# Tuning a minibinder against a polyketide cyclase

The binder covered a patch of strands and loops on a polyketide cyclase from Pseudomonadota. This surface offered exposed backbone for hydrogen bonding, a leucine and several aromatic side chains for packing, and a pair of aspartates.

Target sequence: MANIYNGLEFKTQLEAIWAAFFDLAEWDWWTNPVAVGDWKPDFKITFKCGHSECGGSHTLFASMIPVSSLDGVKDHPSLSHSFGIANKDGYSLADGGALFGTRPVATKWEIAHGSGGGIEDVLSRVHNANELWEKAIASVR

Starting binder, 67 residues: MSEKEKAIEAYVQALKEALKSPEAAKEVEKARKEHYEALMKFPLNREDRERIAEAYKKLIKIAEKRQ

This is the structural model for those sequences.
Amino acid sequence: MANIYNGLEFKTQLEAIWAAFFDLAEWDWWTNPVAVGDWKPDFKITFKCGHSECGGSHTLFASMIPVSSLDGVKDHPSLSHSFGIANKDGYSLADGGALFGTRPVATKWEIAHGSGGGIEDVLSRVHNANELWEKAIASVR
Amino acid sequence: MSEKEKAIEAYVQALKEALKSPEAAKEVEKARKEHYEALMKFPLNREDRERIAEAYKKLIKIAEKRQ
């Protein structure tokens, strides 16, 4: 029943909590992004990146799953789209796929930063992520 | 007006009607749910979500005061 955030009734409580978290982290986000083959992401998200070789932001297509650790997760389609997602015409839709579990440390994506980059998670991007997670939980009805 | 904007407006108007009284909220609940189902077929950006959030927050404030 606690699956409402700001008038949106999400399929799951976890999605509602992440939506609230994105607002607290000052990330931009969209509901119902386009499917990528057989994979239907839950969100499109964007966060700013100050790296001189990036375009000012990164965009991810994200799935939420109800696990507290990603260590045992294999072959989730969100993680097979590192370094870019394009539409059928070849235009870029996102910088990659991302997987979000039930807490900030249980998140993962892989993107480039110029000639570098690598695997990141919410903790590497959001300074006070655990505090914001607590606030996000409290903001879902 | 686009189909998405029509769906947002219909949902927001149903939320505003629900603000008028507990009886109004009960009367519009079916329509509100139908408008929400139509709305969620579209990707919603920040502007879309903020319009919905503003209306929702007003409704919640009124509902909490009635308790």

All structures and effects here came from a structure prediction model, not from measurement, and real binding may differ.

At the start, the binder's second helix lay against target Leu8, Glu9 and Thr31, and the following loop ran along target Trp30 and Thr31. Its third helix stretched from target Asp23 and Asp28, past Asn6 and Gly7, to Arg141. Each candidate was made by substitution in the running best binder.

## Candidate 1

The first candidate had lysine in place of Glu47, a third-helix residue with no stable target contact. Incorporating it was predicted to leave affinity about the same. Lysine found no lasting partner either, which probably explained why the charge reversal mattered so little. The starting design remained the running best.

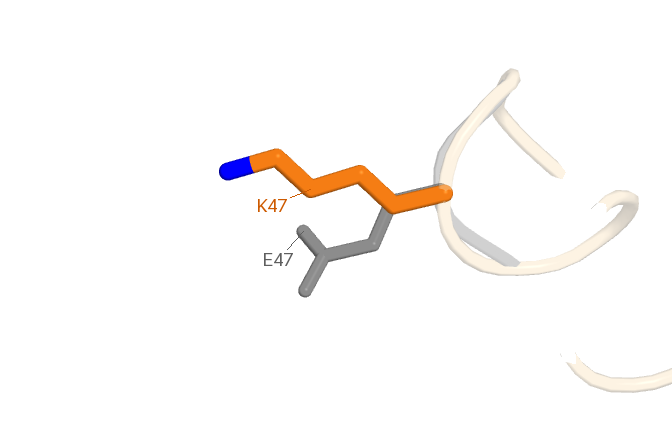
Lysine in place of Glu47, with the old side chain gray and the new one orange; target residues, blue in close-ups, were too distant to draw. Here and below, any dashes link polar atoms that lie close in one sampled model; some don't hold up in repeat predictions, and the text doesn't count them.

## Candidate 2

This variant had glutamate in place of Ala10, asparagine in place of Pro43 and methionine in place of Ile60. Ala10 in the first helix had no steady contact, Pro43 in the loop grazed target Thr31 and Asn32, and Ile60 in the third helix leaned on target Arg141. Its predicted binding was judged better, and it became the running best.

Asn43 packed against target Trp30 and hydrogen-bonded to the Thr31 backbone, while binder Glu10 and Met60 made no lasting contacts. The new amide was the likeliest contributor, though this candidate alone could not separate the three changes.

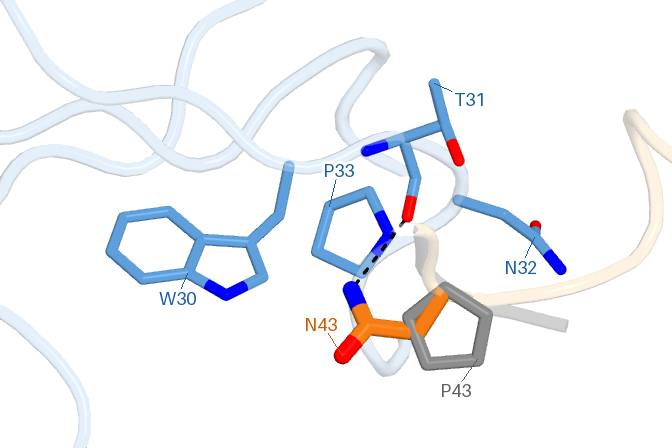
Asparagine in place of Pro43, beside target Trp30, Thr31, Asn32 and Pro33.

## Candidate 3

Next came alanine in place of Asn43, tyrosine in place of Arg46 and tryptophan in place of Arg49. Asn43 had held target Trp30 and Thr31. Both third-helix arginines had formed salt bridges with target Asp28, and Arg49 also reached target Asp23 and Trp29. With these applied, modelled binding was greatly reduced. No reliable pose emerged, plausibly because aromatic rings could not replace positive charges beside the aspartates, though the loop had changed too.

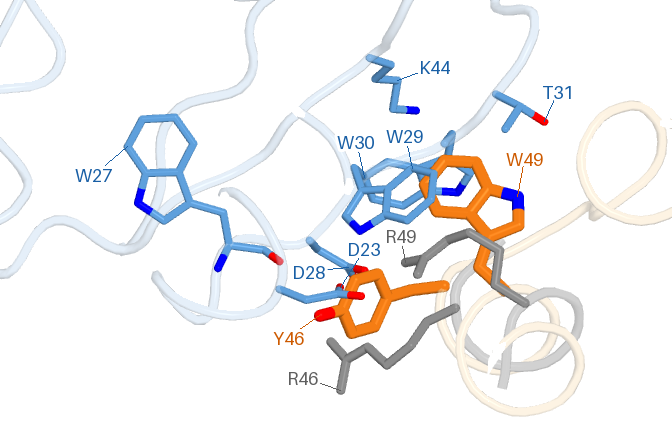
Tryptophan in place of Arg49 and tyrosine in place of Arg46, overlaid on the earlier pose near target Asp23, Asp28 and Trp29.

## Candidate 4

This candidate put phenylalanine in place of Tyr11, lysine in place of Arg46 and isoleucine in place of Arg49. Tyr11 in the first helix had hydrogen-bonded to the target's Gly7 backbone, while the arginines engaged its aspartates. The prediction flagged it as probably far looser than the running best. Its placement was uncertain, perhaps because losing a hydroxyl and both guanidinium groups removed too many polar anchors.

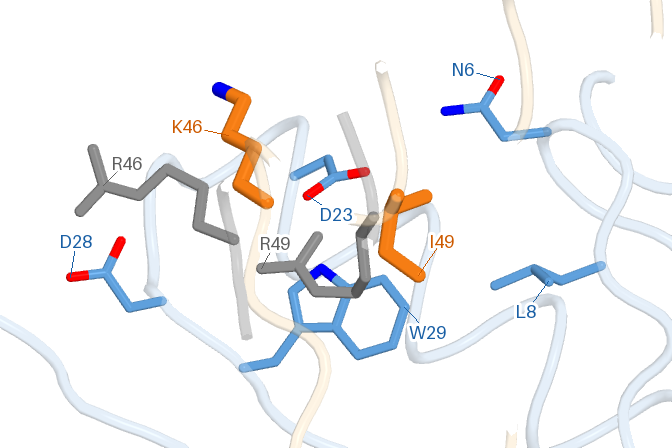
Isoleucine in place of Arg49 and lysine in place of Arg46, near target Leu8, Asp23, Asp28 and Trp29.

## Candidate 5

Here glycine stood in place of Met40, proline in place of Asn43 and phenylalanine in place of Leu44. All three old residues had contacted target Thr31, with Leu44 pairing backbone to backbone, and Met40 had also covered target Leu8 and Phe10. Adding these substitutions was expected to make binding much weaker. The model could not place the binder confidently; a flexible glycine, a rigid proline and a bulky ring may together have distorted this segment.

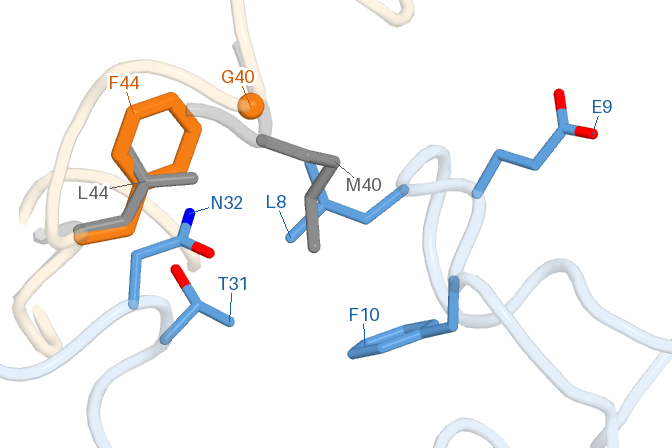
Phenylalanine in place of Leu44 and glycine in place of Met40, near target Leu8, Phe10 and Thr31.

## Candidate 6

The sole substitution was phenylalanine in place of Lys57, a third-helix residue that had hydrogen-bonded to target Asn6. Incorporating it was predicted to boost affinity, and it was carried forward. The ring lay against target Asn6 and Gly7, suggesting that a flat surface suited this loop better than a flexible charged chain. Glycine, having no side chain, leaves its backbone open to such packing.

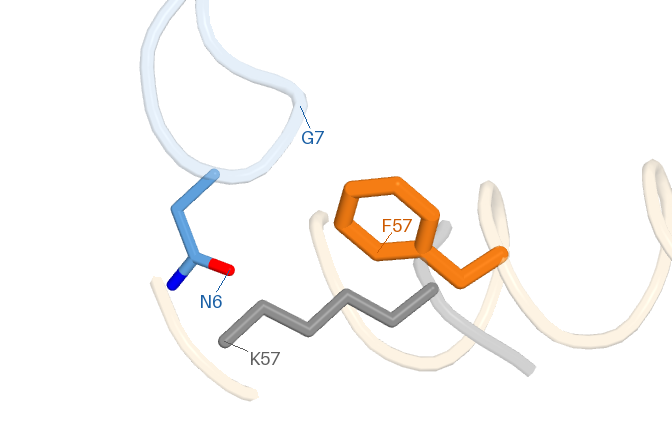
Phenylalanine in place of Lys57, beside target Asn6 and Gly7.

## Candidate 7

This variant had histidine in place of Met40, which had reached from the second helix to target Leu8, Phe10 and Thr31. Against the running best, its computed binding was judged worse. Histidine only brushed target Asn32, so the polar ring apparently could not reproduce methionine's pliable, hydrophobic fit.

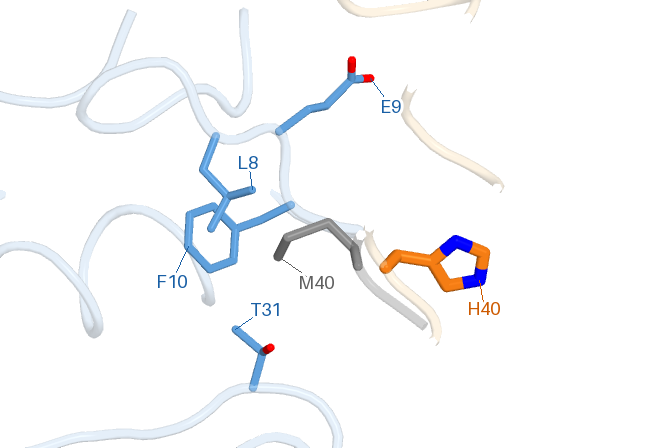
Histidine in place of Met40, near target Leu8, Glu9, Phe10 and Thr31.

## Candidate 8

The third helix received asparagine in place of Arg46, methionine in place of Arg49 and phenylalanine in place of Ile52. The arginines had supplied salt bridges to the target's aspartates, and Ile52 had rested on target Leu8. With these applied, predicted binding was reduced.

Asn46 hydrogen-bonded to target Asp23, Met49 touched target Tyr5, Asn6, Leu8 and Trp29, and Phe52 covered target Gly7 and Leu8. These contacts seemingly did not repay the loss of the salt bridges and of binder Met40's packing.

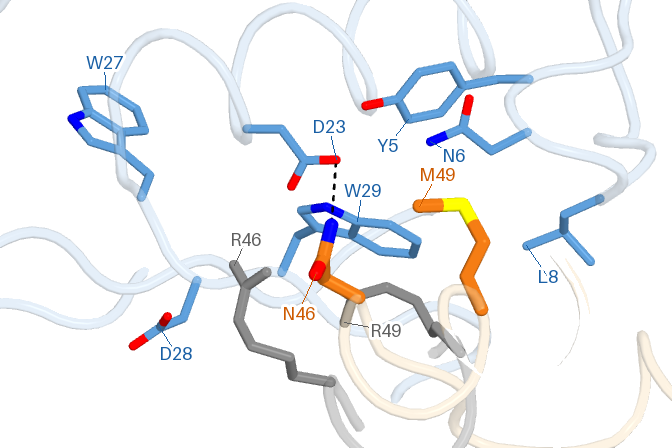
Methionine in place of Arg49 and asparagine in place of Arg46, near target Leu8, Asp23, Asp28 and Trp29.

## Candidate 9

Proline returned in place of Asn43, the loop residue touching target Trp30 and the Thr31 backbone. This reversal was flagged in the prediction as probably much looser. Proline merely skimmed target Thr31 and Asn32, and binder Leu44 stopped packing against Thr31. Made alone, the change supported a role for Asn43 in candidate 2, likely through its packing and its hydrogen bond.

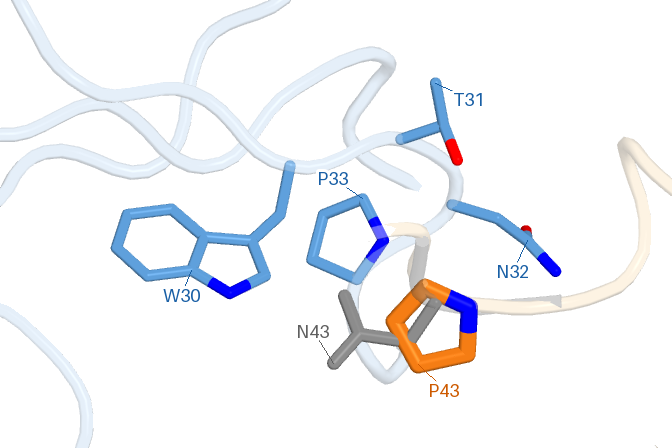
Proline in place of Asn43, beside target Trp30, Thr31, Asn32 and Pro33.

## Candidate 10

This candidate carried tryptophan in place of Ala53, which had sat against target Asn6 from the third helix. Adding it was expected to weaken binding. Tryptophan still touched Asn6, but binder Phe57, one helical turn away, lost its packing with target Asn6 and Gly7. The large indole probably crowded out its neighbor.

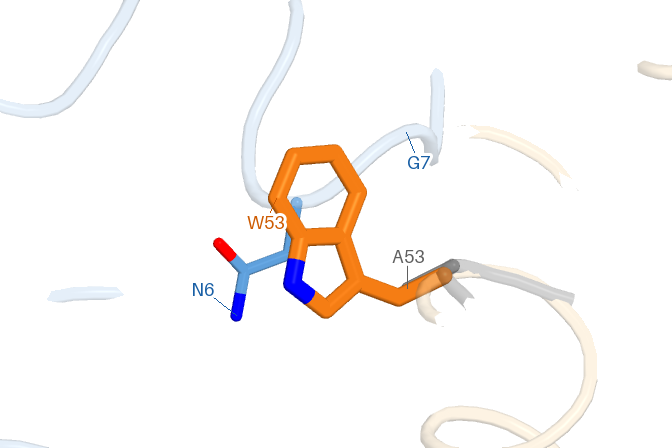
Tryptophan in place of Ala53, beside target Asn6 and Gly7.

## Candidate 11

Tyrosine went in place of Ile52, whose partner had been target Leu8. Incorporating it was predicted to reduce affinity sharply. Yet tyrosine kept that contact and added both packing and a backbone hydrogen bond at target Gly7. The contacts did not explain the loss, a reminder that more of them need not mean a better fit.

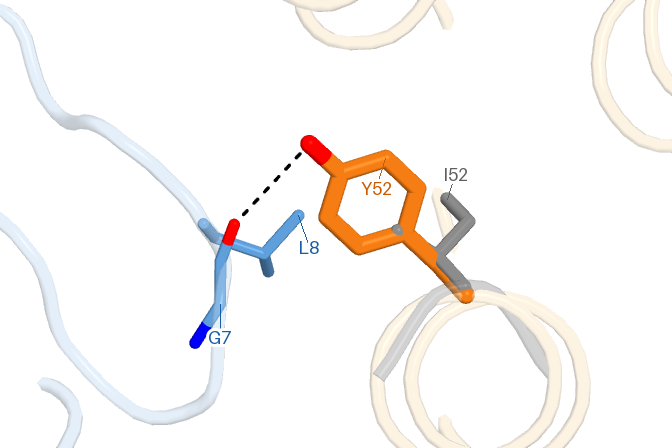
Tyrosine in place of Ile52, beside target Gly7 and Leu8.

## Candidate 12

This variant had alanine in place of Leu44, the loop residue that had met target Thr31 through packing and backbone hydrogen bonds. Its predicted binding was judged far worse, with no dependable pose. Alanine has the same backbone groups, so the leucine side chain may have been needed to hold them in position.

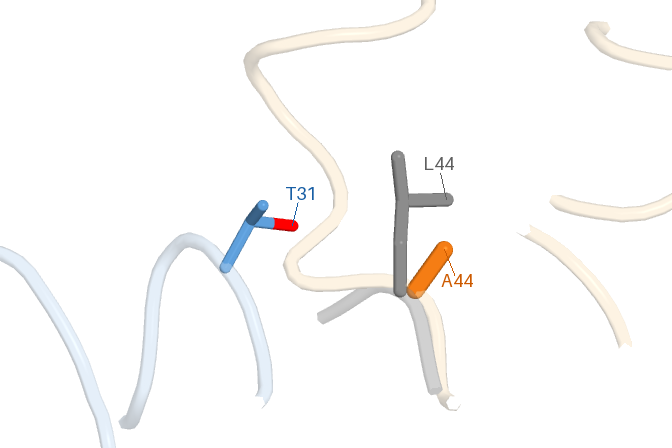
Alanine in place of Leu44, overlaid on the earlier pose beside target Thr31.

## Candidate 13

Phenylalanine was tried in place of Arg49, which had lain against target Leu8 and Trp29, paired with Asp23 and hydrogen-bonded to the Trp29 backbone. With this applied, modelled binding fell steeply, and the binder's position became uncertain. A rigid ring presumably offered neither arginine's polar tip nor its flexible reach.

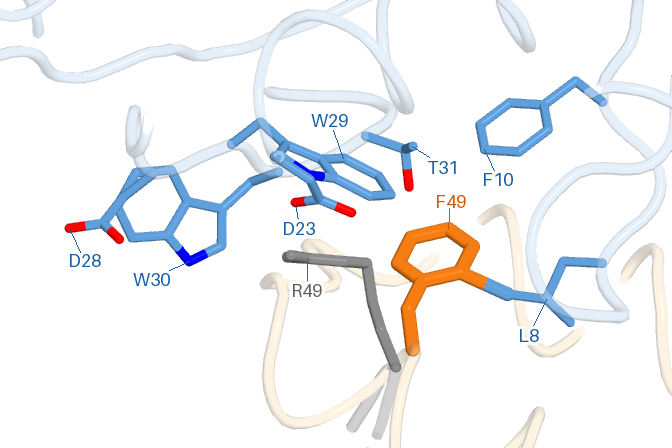
Phenylalanine in place of Arg49, near target Leu8, Asp23, Asp28 and Trp29.

## Candidate 14

Histidine came in place of Tyr56, a third-helix residue then only lightly touching target Gly7 and Arg141. The prediction flagged it as probably far looser than the running best. Histidine packed against Gly7, so the contacts gave no clear reason. Tyrosine's larger ring may have mattered more than its light touch suggested.

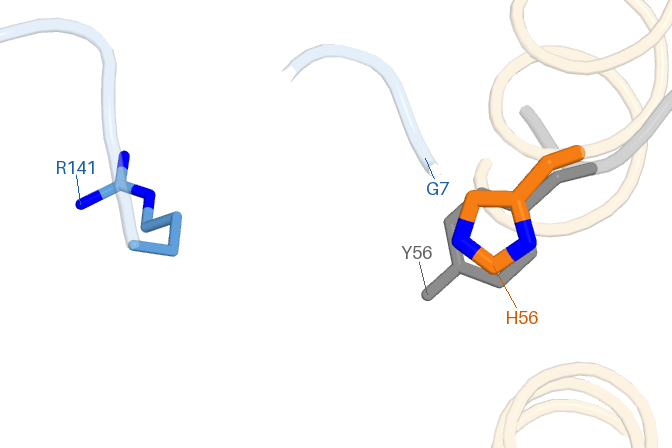
Histidine in place of Tyr56, near target Gly7 and Arg141.

## Candidate 15

This candidate combined methionine in place of Asn43, lysine in place of Arg46 and alanine in place of Ile62. Asn43 had engaged target Trp30 and Thr31, Arg46 had held both target aspartates and the Trp27 backbone, and Ile62 in the third helix had no stable contact. Adding these was expected to make binding much weaker.

Met43 touched target Trp30 and Lys44 but lacked the hydrogen bond, while Lys46 hardly reached target Asp28 and Trp29. Either loss could have been responsible; keeping a positive charge had not kept the salt bridges.

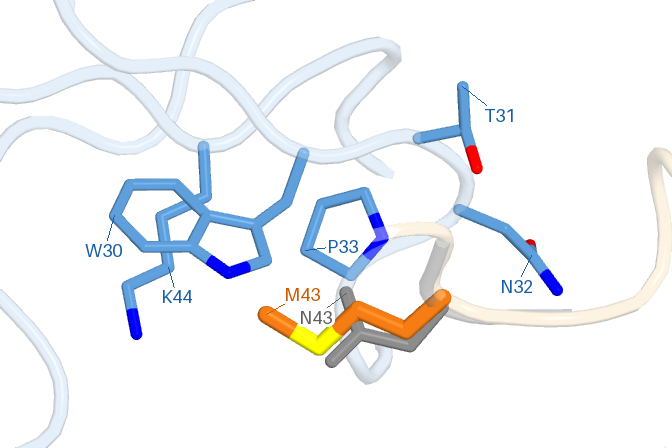
Methionine in place of Asn43, near target Trp30, Thr31 and Lys44.

## Candidate 16

Here the binder had valine in place of Met40, leucine in place of Lys41 and serine in place of Asn43. Met40 had covered target Leu8, Phe10 and Thr31, Lys41's backbone had bonded to target Asn32, and Asn43 had met target Trp30 and Thr31. Incorporating these was predicted to reduce affinity.

Serine kept the Thr31 hydrogen bond but not the Trp30 contact, valine touched target Lys11 instead, and leucine only grazed Asn32. Lost packing plausibly contributed, as did binder Arg46 letting go of target Asp23 and Trp27.

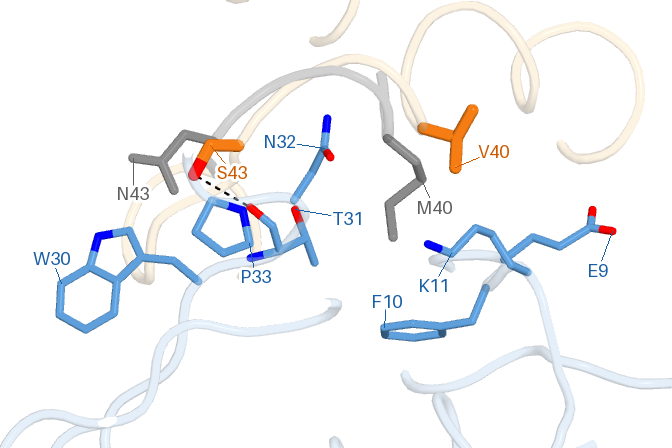
Valine in place of Met40 and serine in place of Asn43, near target Phe10, Lys11, Trp30 and Thr31.

## Candidate 17

This variant had leucine in place of both Phe42 and Asn43, and tyrosine in place of Arg49. The two loop residues had hydrogen-bonded with target Thr31, while Arg49 had spanned target Leu8, Asp23 and Trp29. Its computed binding was judged far worse. No trustworthy pose resulted, consistent with the earlier single substitutions at binder positions 43 and 49.

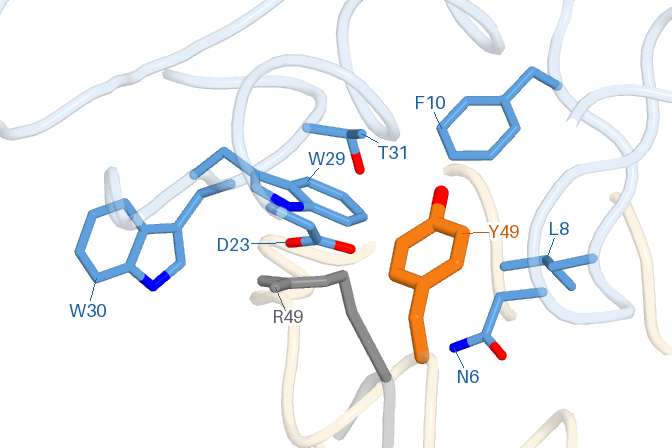
Tyrosine in place of Arg49, near target Leu8, Asp23 and Trp29.

## Candidate 18

The substitutions were phenylalanine in place of Tyr36, aspartate in place of Leu44 and lysine in place of Arg49. Tyr36 in the second helix had touched target Glu9, Leu44 had held target Thr31, and Arg49 had engaged target Leu8, Asp23 and Trp29. With these applied, predicted binding was greatly reduced, and no pose was convincing. A charge replacing leucine, or lysine's more limited hydrogen bonding, could have been the cause.

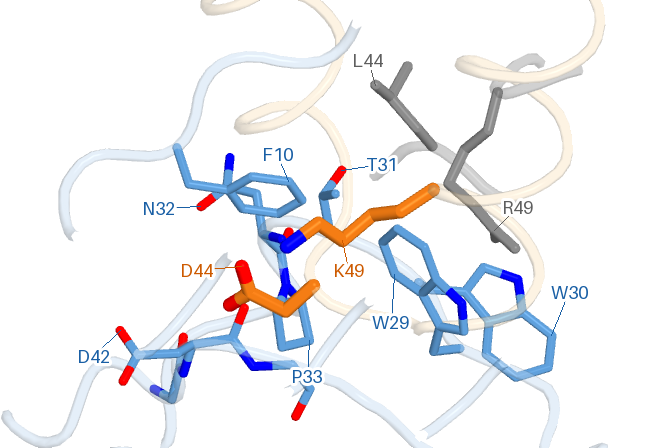
Lysine in place of Arg49 and aspartate in place of Leu44, overlaid on the earlier pose near target Trp29, Trp30 and Thr31.

## Candidate 19

This candidate had alanine in place of Leu19, leucine in place of Tyr36 and tyrosine in place of Phe57. Leu19 in the first helix had no steady contact, Tyr36 had rested on target Glu9, and Phe57 on target Asn6 and Gly7. The prediction flagged it as probably tighter, and it became the running best.

Leu36 kept the Glu9 contact, Tyr57 both packed against and hydrogen-bonded to target Asn6, and binder Tyr11 engaged target Gly7. Pairing a ring with a hydroxyl may have suited Asn6, but no substitution was isolated.

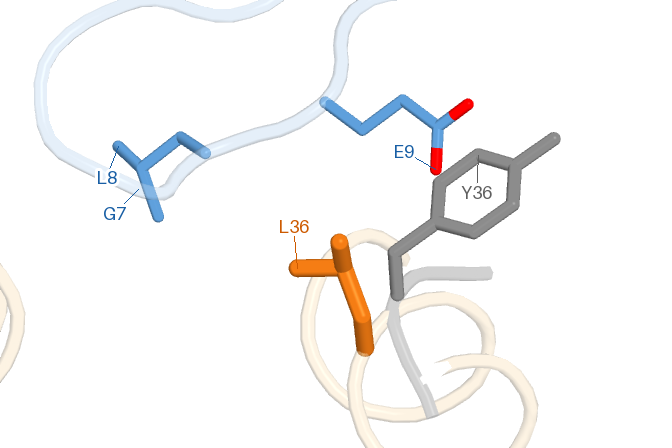
Leucine in place of Tyr36, near target Gly7, Leu8 and Glu9.

## What this target wanted from a binder

Candidate 19 was the overall best, accumulating the changes from candidates 2, 6 and 19. It was predicted to bind far better than the start, with a confidently modelled interface.

Final binder: MSEKEKAIEEYVQALKEAAKSPEAAKEVEKARKEHLEALMKFNLNREDRERIAEAYYKLMKIAEKRQ

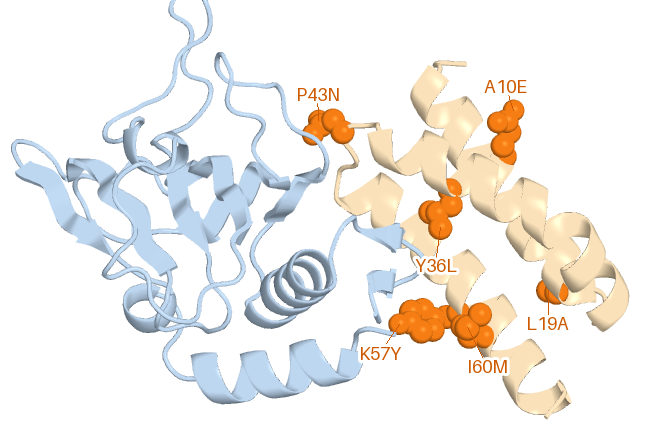
The whole final complex, with the target pale blue, the binder pale orange and side chains that differed from the start as orange spheres.

The predictions favored a binder loop hydrogen-bonded along target Thr31, with asparagine at position 43 and leucine at 44, and a flexible, hydrophobic Met40 over target Leu8 and Phe10. They favored arginines at binder positions 46 and 49, facing target Asp28 and Asp23. Along target Asn6 to Leu8, they preferred binder Ile52, a small Ala53, Tyr56 and an aromatic residue at 57.

They disfavored proline at binder position 43, a shortened side chain at 44, aromatic bulk at 49, 52 or 53, and histidine at 40 or 56. Every candidate that gave up either interface arginine had poorer predicted binding, even when it gained packing.